Interviewer: What surface does the binder cover?

Designer: A mostly helical face of a Sigma-70 family RNA polymerase sigma factor from Colwelliaceae, mixing aromatic and polar side chains.

Interviewer: The target sequence is: MRLNHKNNFGRISISGFNQLISRSVIEKAQANDQQSRAQIYKTYANACYTLAYRLCYEQMLAEDIVSEVFIKAFSQLHQFRFQGPFPGWLRRIVVHESFNKIKSERKFYTTNDEEILEIETTDLFSTNWLSACIDLDYLLKQLPPKQRAVMILHELEGFKHKEIAELFGKSESFSKTTLTRAYQSLKMMVTEQEQQHALK

The starting nanobody, numbered sequentially rather than by an antibody scheme, is: DVQLVESGGGLVQPGGSLRLSCAASGDISRVLWMGWYRQAPGKQRELVATIFYNGDTTYADSVKGRFTISRDNAKNTVYLQMNSLRPEDTAVYYCNAYIVRGRFGLYDYWGQGTLVTVSS

Predicted structure:
Amino acid sequence: MRLNHKNNFGRISISGFNQLISRSVIEKAQANDQQSRAQIYKTYANACYTLAYRLCYEQMLAEDIVSEVFIKAFSQLHQFRFQGPFPGWLRRIVVHESFNKIKSERKFYTTNDEEILEIETTDLFSTNWLSACIDLDYLLKQLPPKQRAVMILHELEGFKHKEIAELFGKSESFSKTTLTRAYQSLKMMVTEQEQQHALK
Amino acid sequence: DVQLVESGGGLVQPGGSLRLSCAASGDISRVLWMGWYRQAPGKQRELVATIFYNGDTTYADSVKGRFTISRDNAKNTVYLQMNSLRPEDTAVYYCNAYIVRGRFGLYDYWGQGTLVTVSS
Repeated sequence: MRLNHKNNFGRISISGFNQLISRSVIEKAQANDQQSRAQIYKTYANACYTLAYRLCYEQMLAEDIVSEVFIKAFSQLHQFRFQGPFPGWLRRIVVHESFNKIKSERKFYTTNDEEILEIETTDLFSTNWLSACIDLDYLLKQLPPKQRAVMILHELEGFKHKEIAELFGKSESFSKTTLTRAYQSLKMMVTEQEQQHALK
Repeated sequence: DVQLVESGGGLVQPGGSLRLSCAASGDISRVLWMGWYRQAPGKQRELVATIFYNGDTTYADSVKGRFTISRDNAKNTVYLQMNSLRPEDTAVYYCNAYIVRGRFGLYDYWGQGTLVTVSS
């Protein structure tokens, strides 16, 4: 298998967690300053919603997740010790709360595990992926829920396979295999879309 | 539209107690937190207490152990129980709420305030 991970995909800032916020704002929020907490919310709420929505593709569920994320984040803000970027700390809360909600509603469940299809490797994802930002959510929405989650977490949000495996309660092999299946599914969708466009 | 209405202010002797109420009405289904602020004459407004949607609370150091914030969800009302009042607690007390509107808009709402006077 050839890996065609031309990695502009993860670099494009499709994740809204690249926004910066000053250390002094975070420190004030840790000291219960409500304007600083409101600023943190306003800075990251859209990023939190976008990630939660991509994991579930349900507007009401994603809005509920965002509200619970910020309540938990502000309740636990004293635990943030500046050992890594604050947006990364907040993102992990989004991911954990999203998984809790999705699992409790059984939205990762599928009645048919995907088979691994042997697909000849081609450069199908090369040039066309550079313009895919407009179509990204359309393609992600079509993926099976587990494939979508692994694709988003690994390729868009920079999570490692070990971390993704822990979120699912599975092995690293599960995460790696699921990502491969996600790319195979995307490859088939792009090929099918090109055929439909050519017939018009 | 959101409205916050404070009540319970008044004149009290040092060492006394008051209970402030803040009744919330309107589109309040997505309140993230509510709180009490106070502003003494000639001073900046300061945070007194916060209650989050999950029931967690925080307090300014100057009021810890004397003030308690609480909420009655059935009445959409937040309370501030103020015990062992001191002259330096004299201020206009304001209720405040942070409410999500739309997908992720955050708006702060304020009451008109209620005066608390602590004097002998």

Designer: All structures and outcomes here are predicted, not measured. We compare each mutant with the incumbent, the best design so far.

Interviewer: Take F104G. The binder's Phe104, in CDR3, rests against target Ala45, Asn46 and Tyr49. Does the edit improve predicted binding?

Designer: No, it's a regression, with no reliable placement on the target. Glycine probably leaves that patch uncovered and loosens the loop.

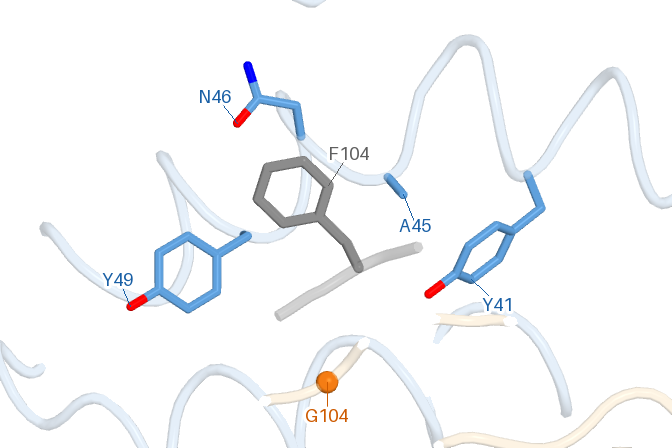
F104G overlaid on the incumbent's pose near target Tyr41, Ala45, Asn46 and Tyr49, with the old side chain gray, the new orange and the target blue. Each close-up shows one of several predicted models, with close polar atoms joined by dashes; some don't hold up in repeat predictions, and the text doesn't count them.

Interviewer: T58L, Y98F and F104R change residues touching target Asn32, Ala38 and the Tyr49 patch, respectively. Claim: this mutant is predicted to bind better. Agree?

Designer: Disagree; it comes out far worse, without a dependable pose. Arginine's charge may suit that patch poorly, but no edit can be blamed individually.

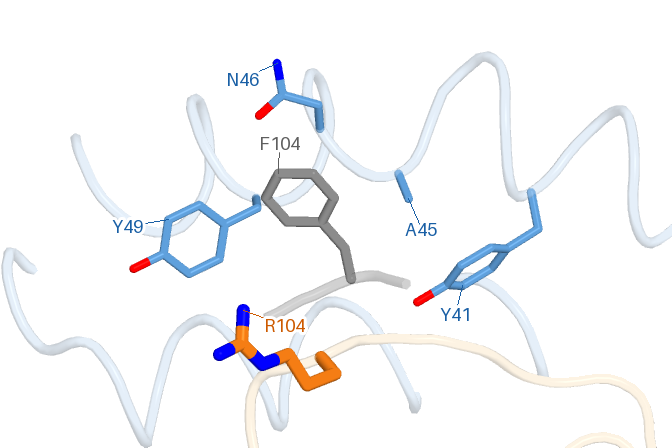
F104R overlaid on the incumbent's pose near target Tyr41, Ala45, Asn46 and Tyr49.

Interviewer: Binder Tyr53 touches target Ile71, Asp56 hydrogen-bonds to Ser75, and Leu106 meets Ala38, Tyr41 and Lys42. Do Y53R, D56L and L106D together enhance predicted binding?

Designer: No, they reduce it, and the docking becomes uncertain. Placing charges against largely nonpolar surface is a plausible cause.

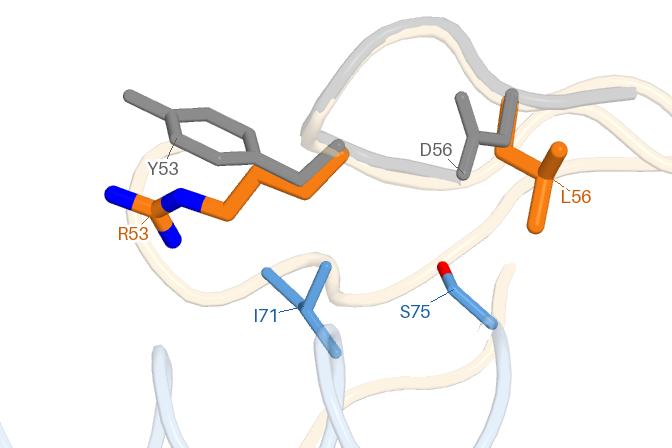
Y53R and D56L overlaid on the incumbent's pose near target Ile71 and Ser75.

Interviewer: Assume D56L alone, replacing CDR2's hydrogen-bond partner for target Ser75. Is binding predicted to drop?

Designer: No, it stays level, so we keep the incumbent. Leucine lies against Ser75 instead. The hydrogen bond seems dispensable, which points to the other edits in the preceding mutant.

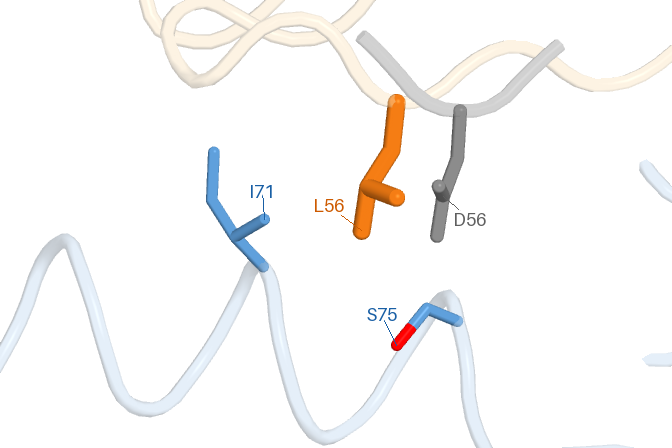
D56L near target Ile71 and Ser75.

Interviewer: CDR2's Asn54 contacts target Ile71. Should N54V bind worse?

Designer: Yes, it's predicted to be worse, with no clear binding arrangement. The contacts don't explain this, though branched valine may fit the loop's turn poorly.

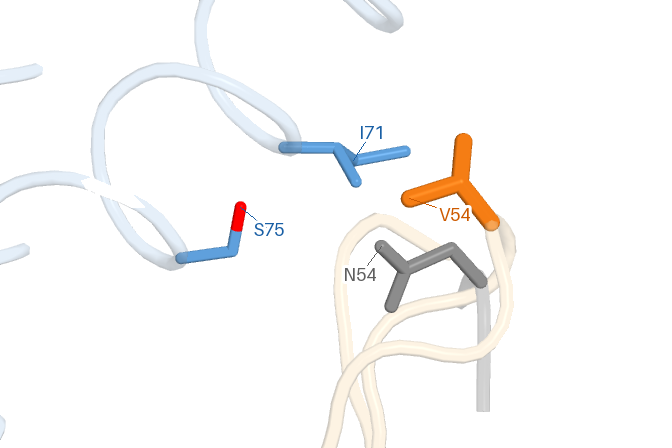
N54V near target Ile71 and Ser75.

Interviewer: CDR1's Trp33 hydrogen-bonds to target Gln34 and touches Arg37 and Phe74. Is W33F a predicted improvement?

Designer: No, a regression, and its position on the target is unresolved. Phenylalanine is smaller and lacks the ring NH, so aromatic character alone seems insufficient.

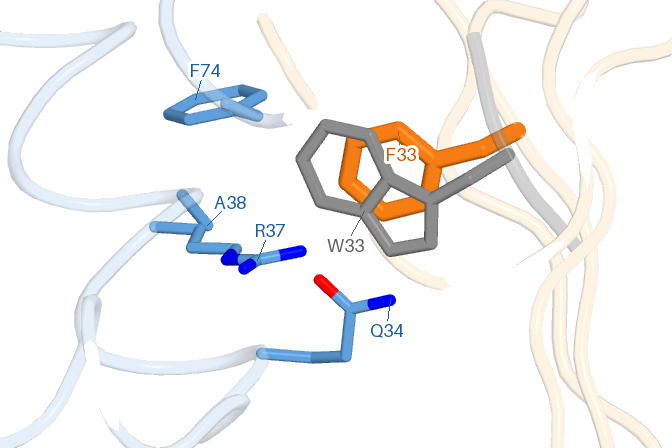
W33F near target Gln34, Arg37, Ala38 and Phe74.

Interviewer: CDR2's Thr58 sits against target Asn32. Claim: T58N is a better binder in the model. Agree?

Designer: Agree, and it becomes the incumbent. Asn58 still touches Asn32, while binder Arg30 gains contact with target Glu63 and a salt bridge to Asp64. The local contact doesn't explain the gain; a small shift in pose might.

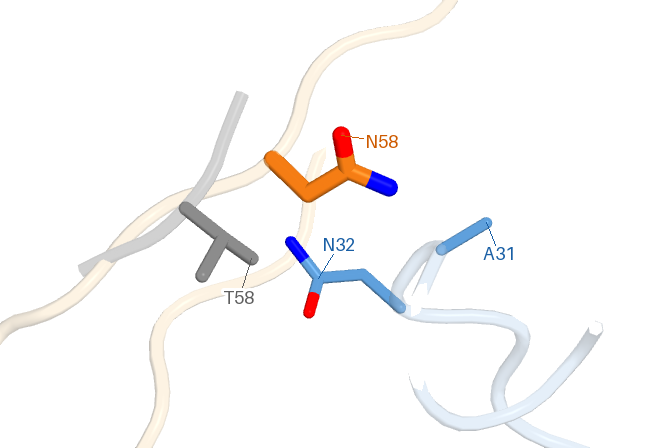
T58N near target Ala31 and Asn32.

Interviewer: In this incumbent, Phe104 touches target Ala45 and Asn46. Does F104L enhance predicted binding?

Designer: Yes, greatly, so we carry it forward. Leu104 retains those contacts, reaches Tyr49 and Val66, and hydrogen-bonds through its backbone to Tyr41. Binder Phe52 and Asp56 engage target Ser75, although Arg30 loses its new contacts. Leucine probably nestles better than a flat ring while supplying the bulk glycine lacks.

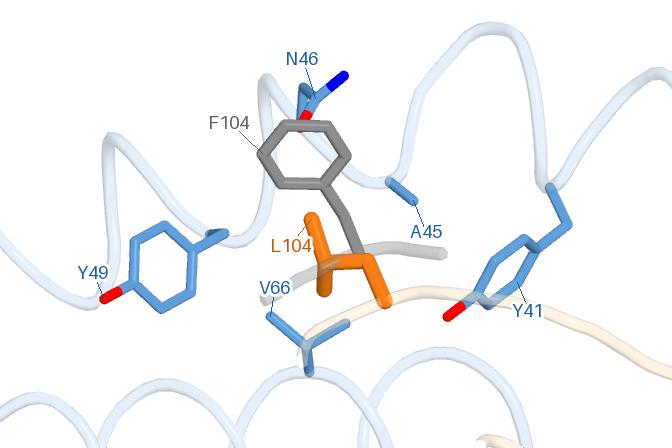
F104L near target Tyr41, Ala45, Asn46, Tyr49 and Val66.

Interviewer: Assume D108E, at a CDR3 position with no consistent target contact. Is binding predicted to drop?

Designer: No, it holds level, and the incumbent stays. Glu108 finds no lasting partner either. Binder Asn58 gains a hydrogen bond to target Asn32, without evident benefit.

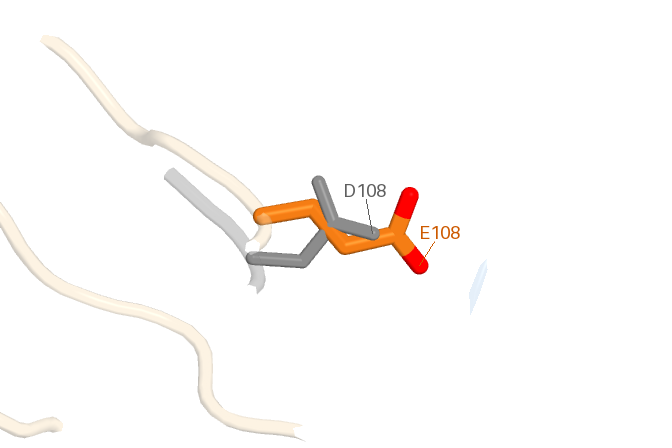
D108E, with no target residue close enough to draw.

Interviewer: Binder Trp33 now meets target Arg37 and Phe74, Thr50 grazes Arg37, and Val100 brushes Tyr41 and Ser67. Should W33I, T50W and V100E together bind worse?

Designer: Yes, far worse by prediction, with no trustworthy pose. Losing Trp33 is suspect given W33F, but crowding at 50 or charge at 100 could contribute.

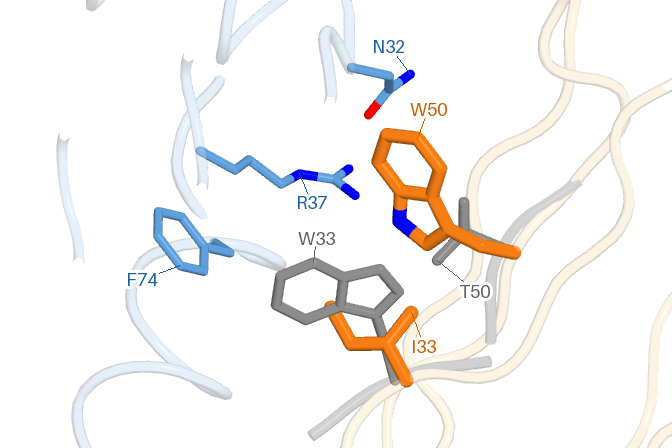
W33I and T50W overlaid on the incumbent's pose near target Asn32, Arg37 and Phe74.

Interviewer: Binder Leu32 lies against target Tyr41, Ser67 and Ile71, Asn58 skims Asn32 and Arg37, and Tyr98 touches Gln34. Do L32R, N58W and Y98D improve predicted binding?

Designer: No, it's a large regression, and the model cannot settle the complex. Burying charge where leucine sat may be costly, though the edits' effects are entangled.

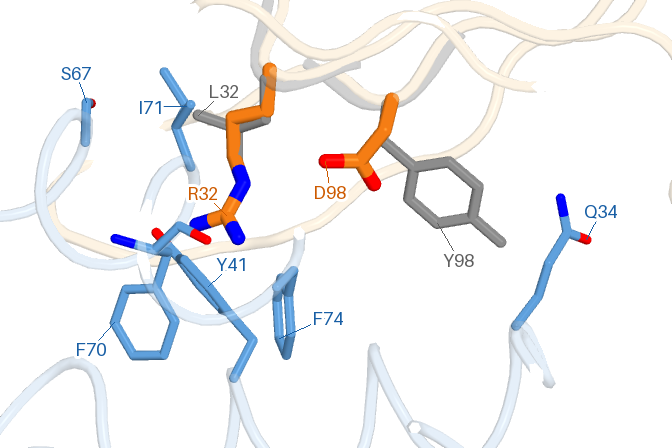
L32R and Y98D overlaid on the incumbent's pose near target Gln34, Tyr41, Ser67, Phe70, Ile71 and Phe74.

Interviewer: CDR3's Gly105 has no regular target partner. Claim: G105A is predicted to bind better. Agree?

Designer: Disagree; it's about equal, and glycine stays. Alanine makes no stable contact either, and the loop apparently tolerates its methyl group.

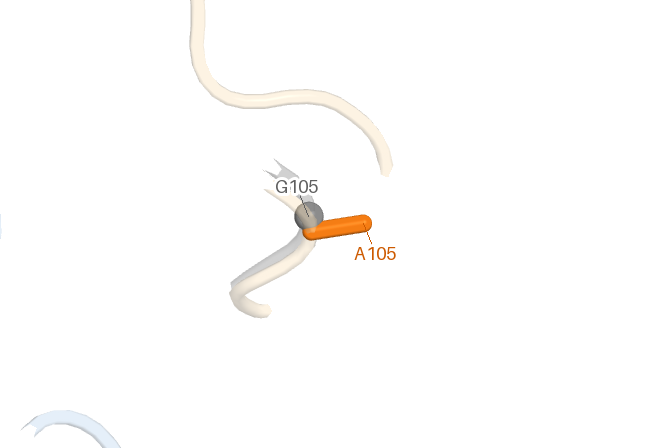
G105A, with no target residue close enough to draw.

Interviewer: CDR3's Arg103 leans on target Tyr49, hydrogen-bonds to Gln59 and forms a salt bridge with Glu63. Does R103Y enhance predicted binding?

Designer: No, it reduces it sharply. Tyr103 keeps only Tyr49. New contacts from binder Asn54 to target Ser75 and from Asn58 to Asn32 don't compensate. Arginine's charge and reach probably matter beside the acidic Glu63.

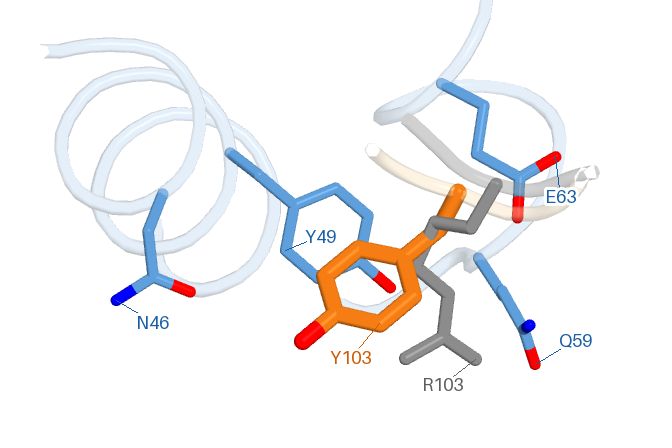
R103Y near target Asn46, Tyr49, Gln59 and Glu63.

Interviewer: Assume W33V, D56L and L106W. The old residues contact target Arg37 and Phe74, Ser75, and Ala38 and Tyr41, respectively. Is binding predicted to drop?

Designer: Yes, steeply, and no convincing pose emerges. D56L was neutral alone earlier, so shrinking Trp33 or enlarging Leu106 seems likelier to be responsible.

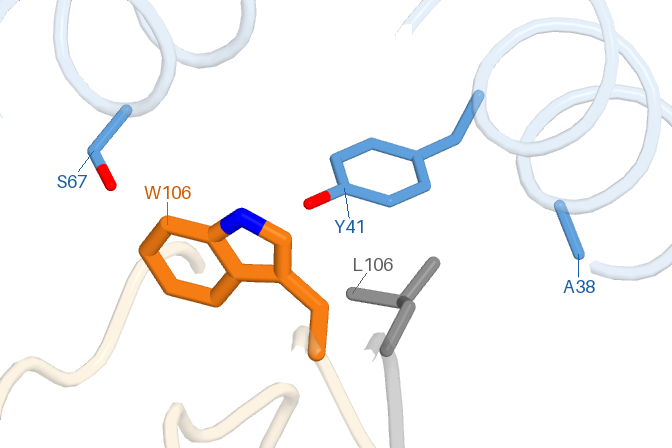
L106W overlaid on the incumbent's pose near target Ala38, Tyr41 and Ser67.

Interviewer: Binder Tyr53 touches target Ile71, CDR3's Asn96 hydrogen-bonds to Gln34, and Asp108 lacks a steady partner. Should Y53G, N96S and D108E together bind worse?

Designer: No, they're predicted to bind better, and all are kept. Gly53 only grazes Ile71, Ser96 preserves the Gln34 bond, and Glu108 hydrogen-bonds to Gln35. Binder Asn54 and Asn58 gain hydrogen bonds to target Ser75 and Asn32, and Tyr98 reaches Ala38. Smaller side chains may let the binder settle closer, but D108E alone was neutral and no single edit earns the credit.

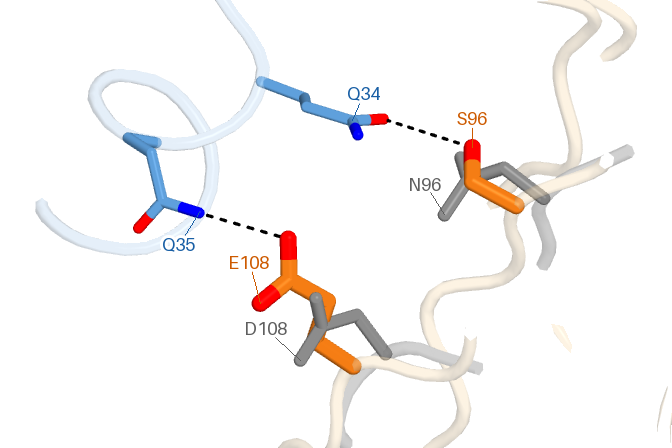
N96S and D108E near target Gln34 and Gln35.

Interviewer: Which design is best overall?

Designer: This one, carrying Y53G, T58N, N96S, F104L and D108E. Its modelled interface is confident, and its predicted binding far exceeds the starting design's.

The final sequence is: DVQLVESGGGLVQPGGSLRLSCAASGDISRVLWMGWYRQAPGKQRELVATIFGNGDTNYADSVKGRFTISRDNAKNTVYLQMNSLRPEDTAVYYCSAYIVRGRLGLYEYWGQGTLVTVSS

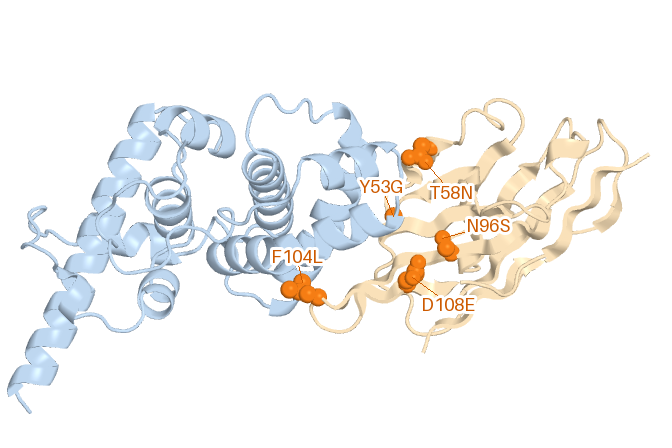
The final complex, with the target pale blue, the binder pale orange and side chains differing from the start as orange spheres.

Interviewer: What does this target want from a binder?

Designer: The predictions favor leucine at binder position 104 against the target's Tyr49 and Val66 patch, arginine at 103 near Glu63, and tryptophan at 33 across Gln34, Arg37 and Phe74. Asparagine suits 54, beside target Ile71 and Ser75, and 58, beside Asn32. Less certainly, they favor leucines at 32 and 106 around target Tyr41, and Gly53, Ser96 and Glu108 as a set. Binder positions 56 and 105 tolerate the edits tried.

They argue against shrinking the binder's Trp33, stripping the side chain from 104, or putting tyrosine at 103 or valine at 54. New charges against the target's nonpolar patches also look unfavorable, though that evidence comes only from combined edits.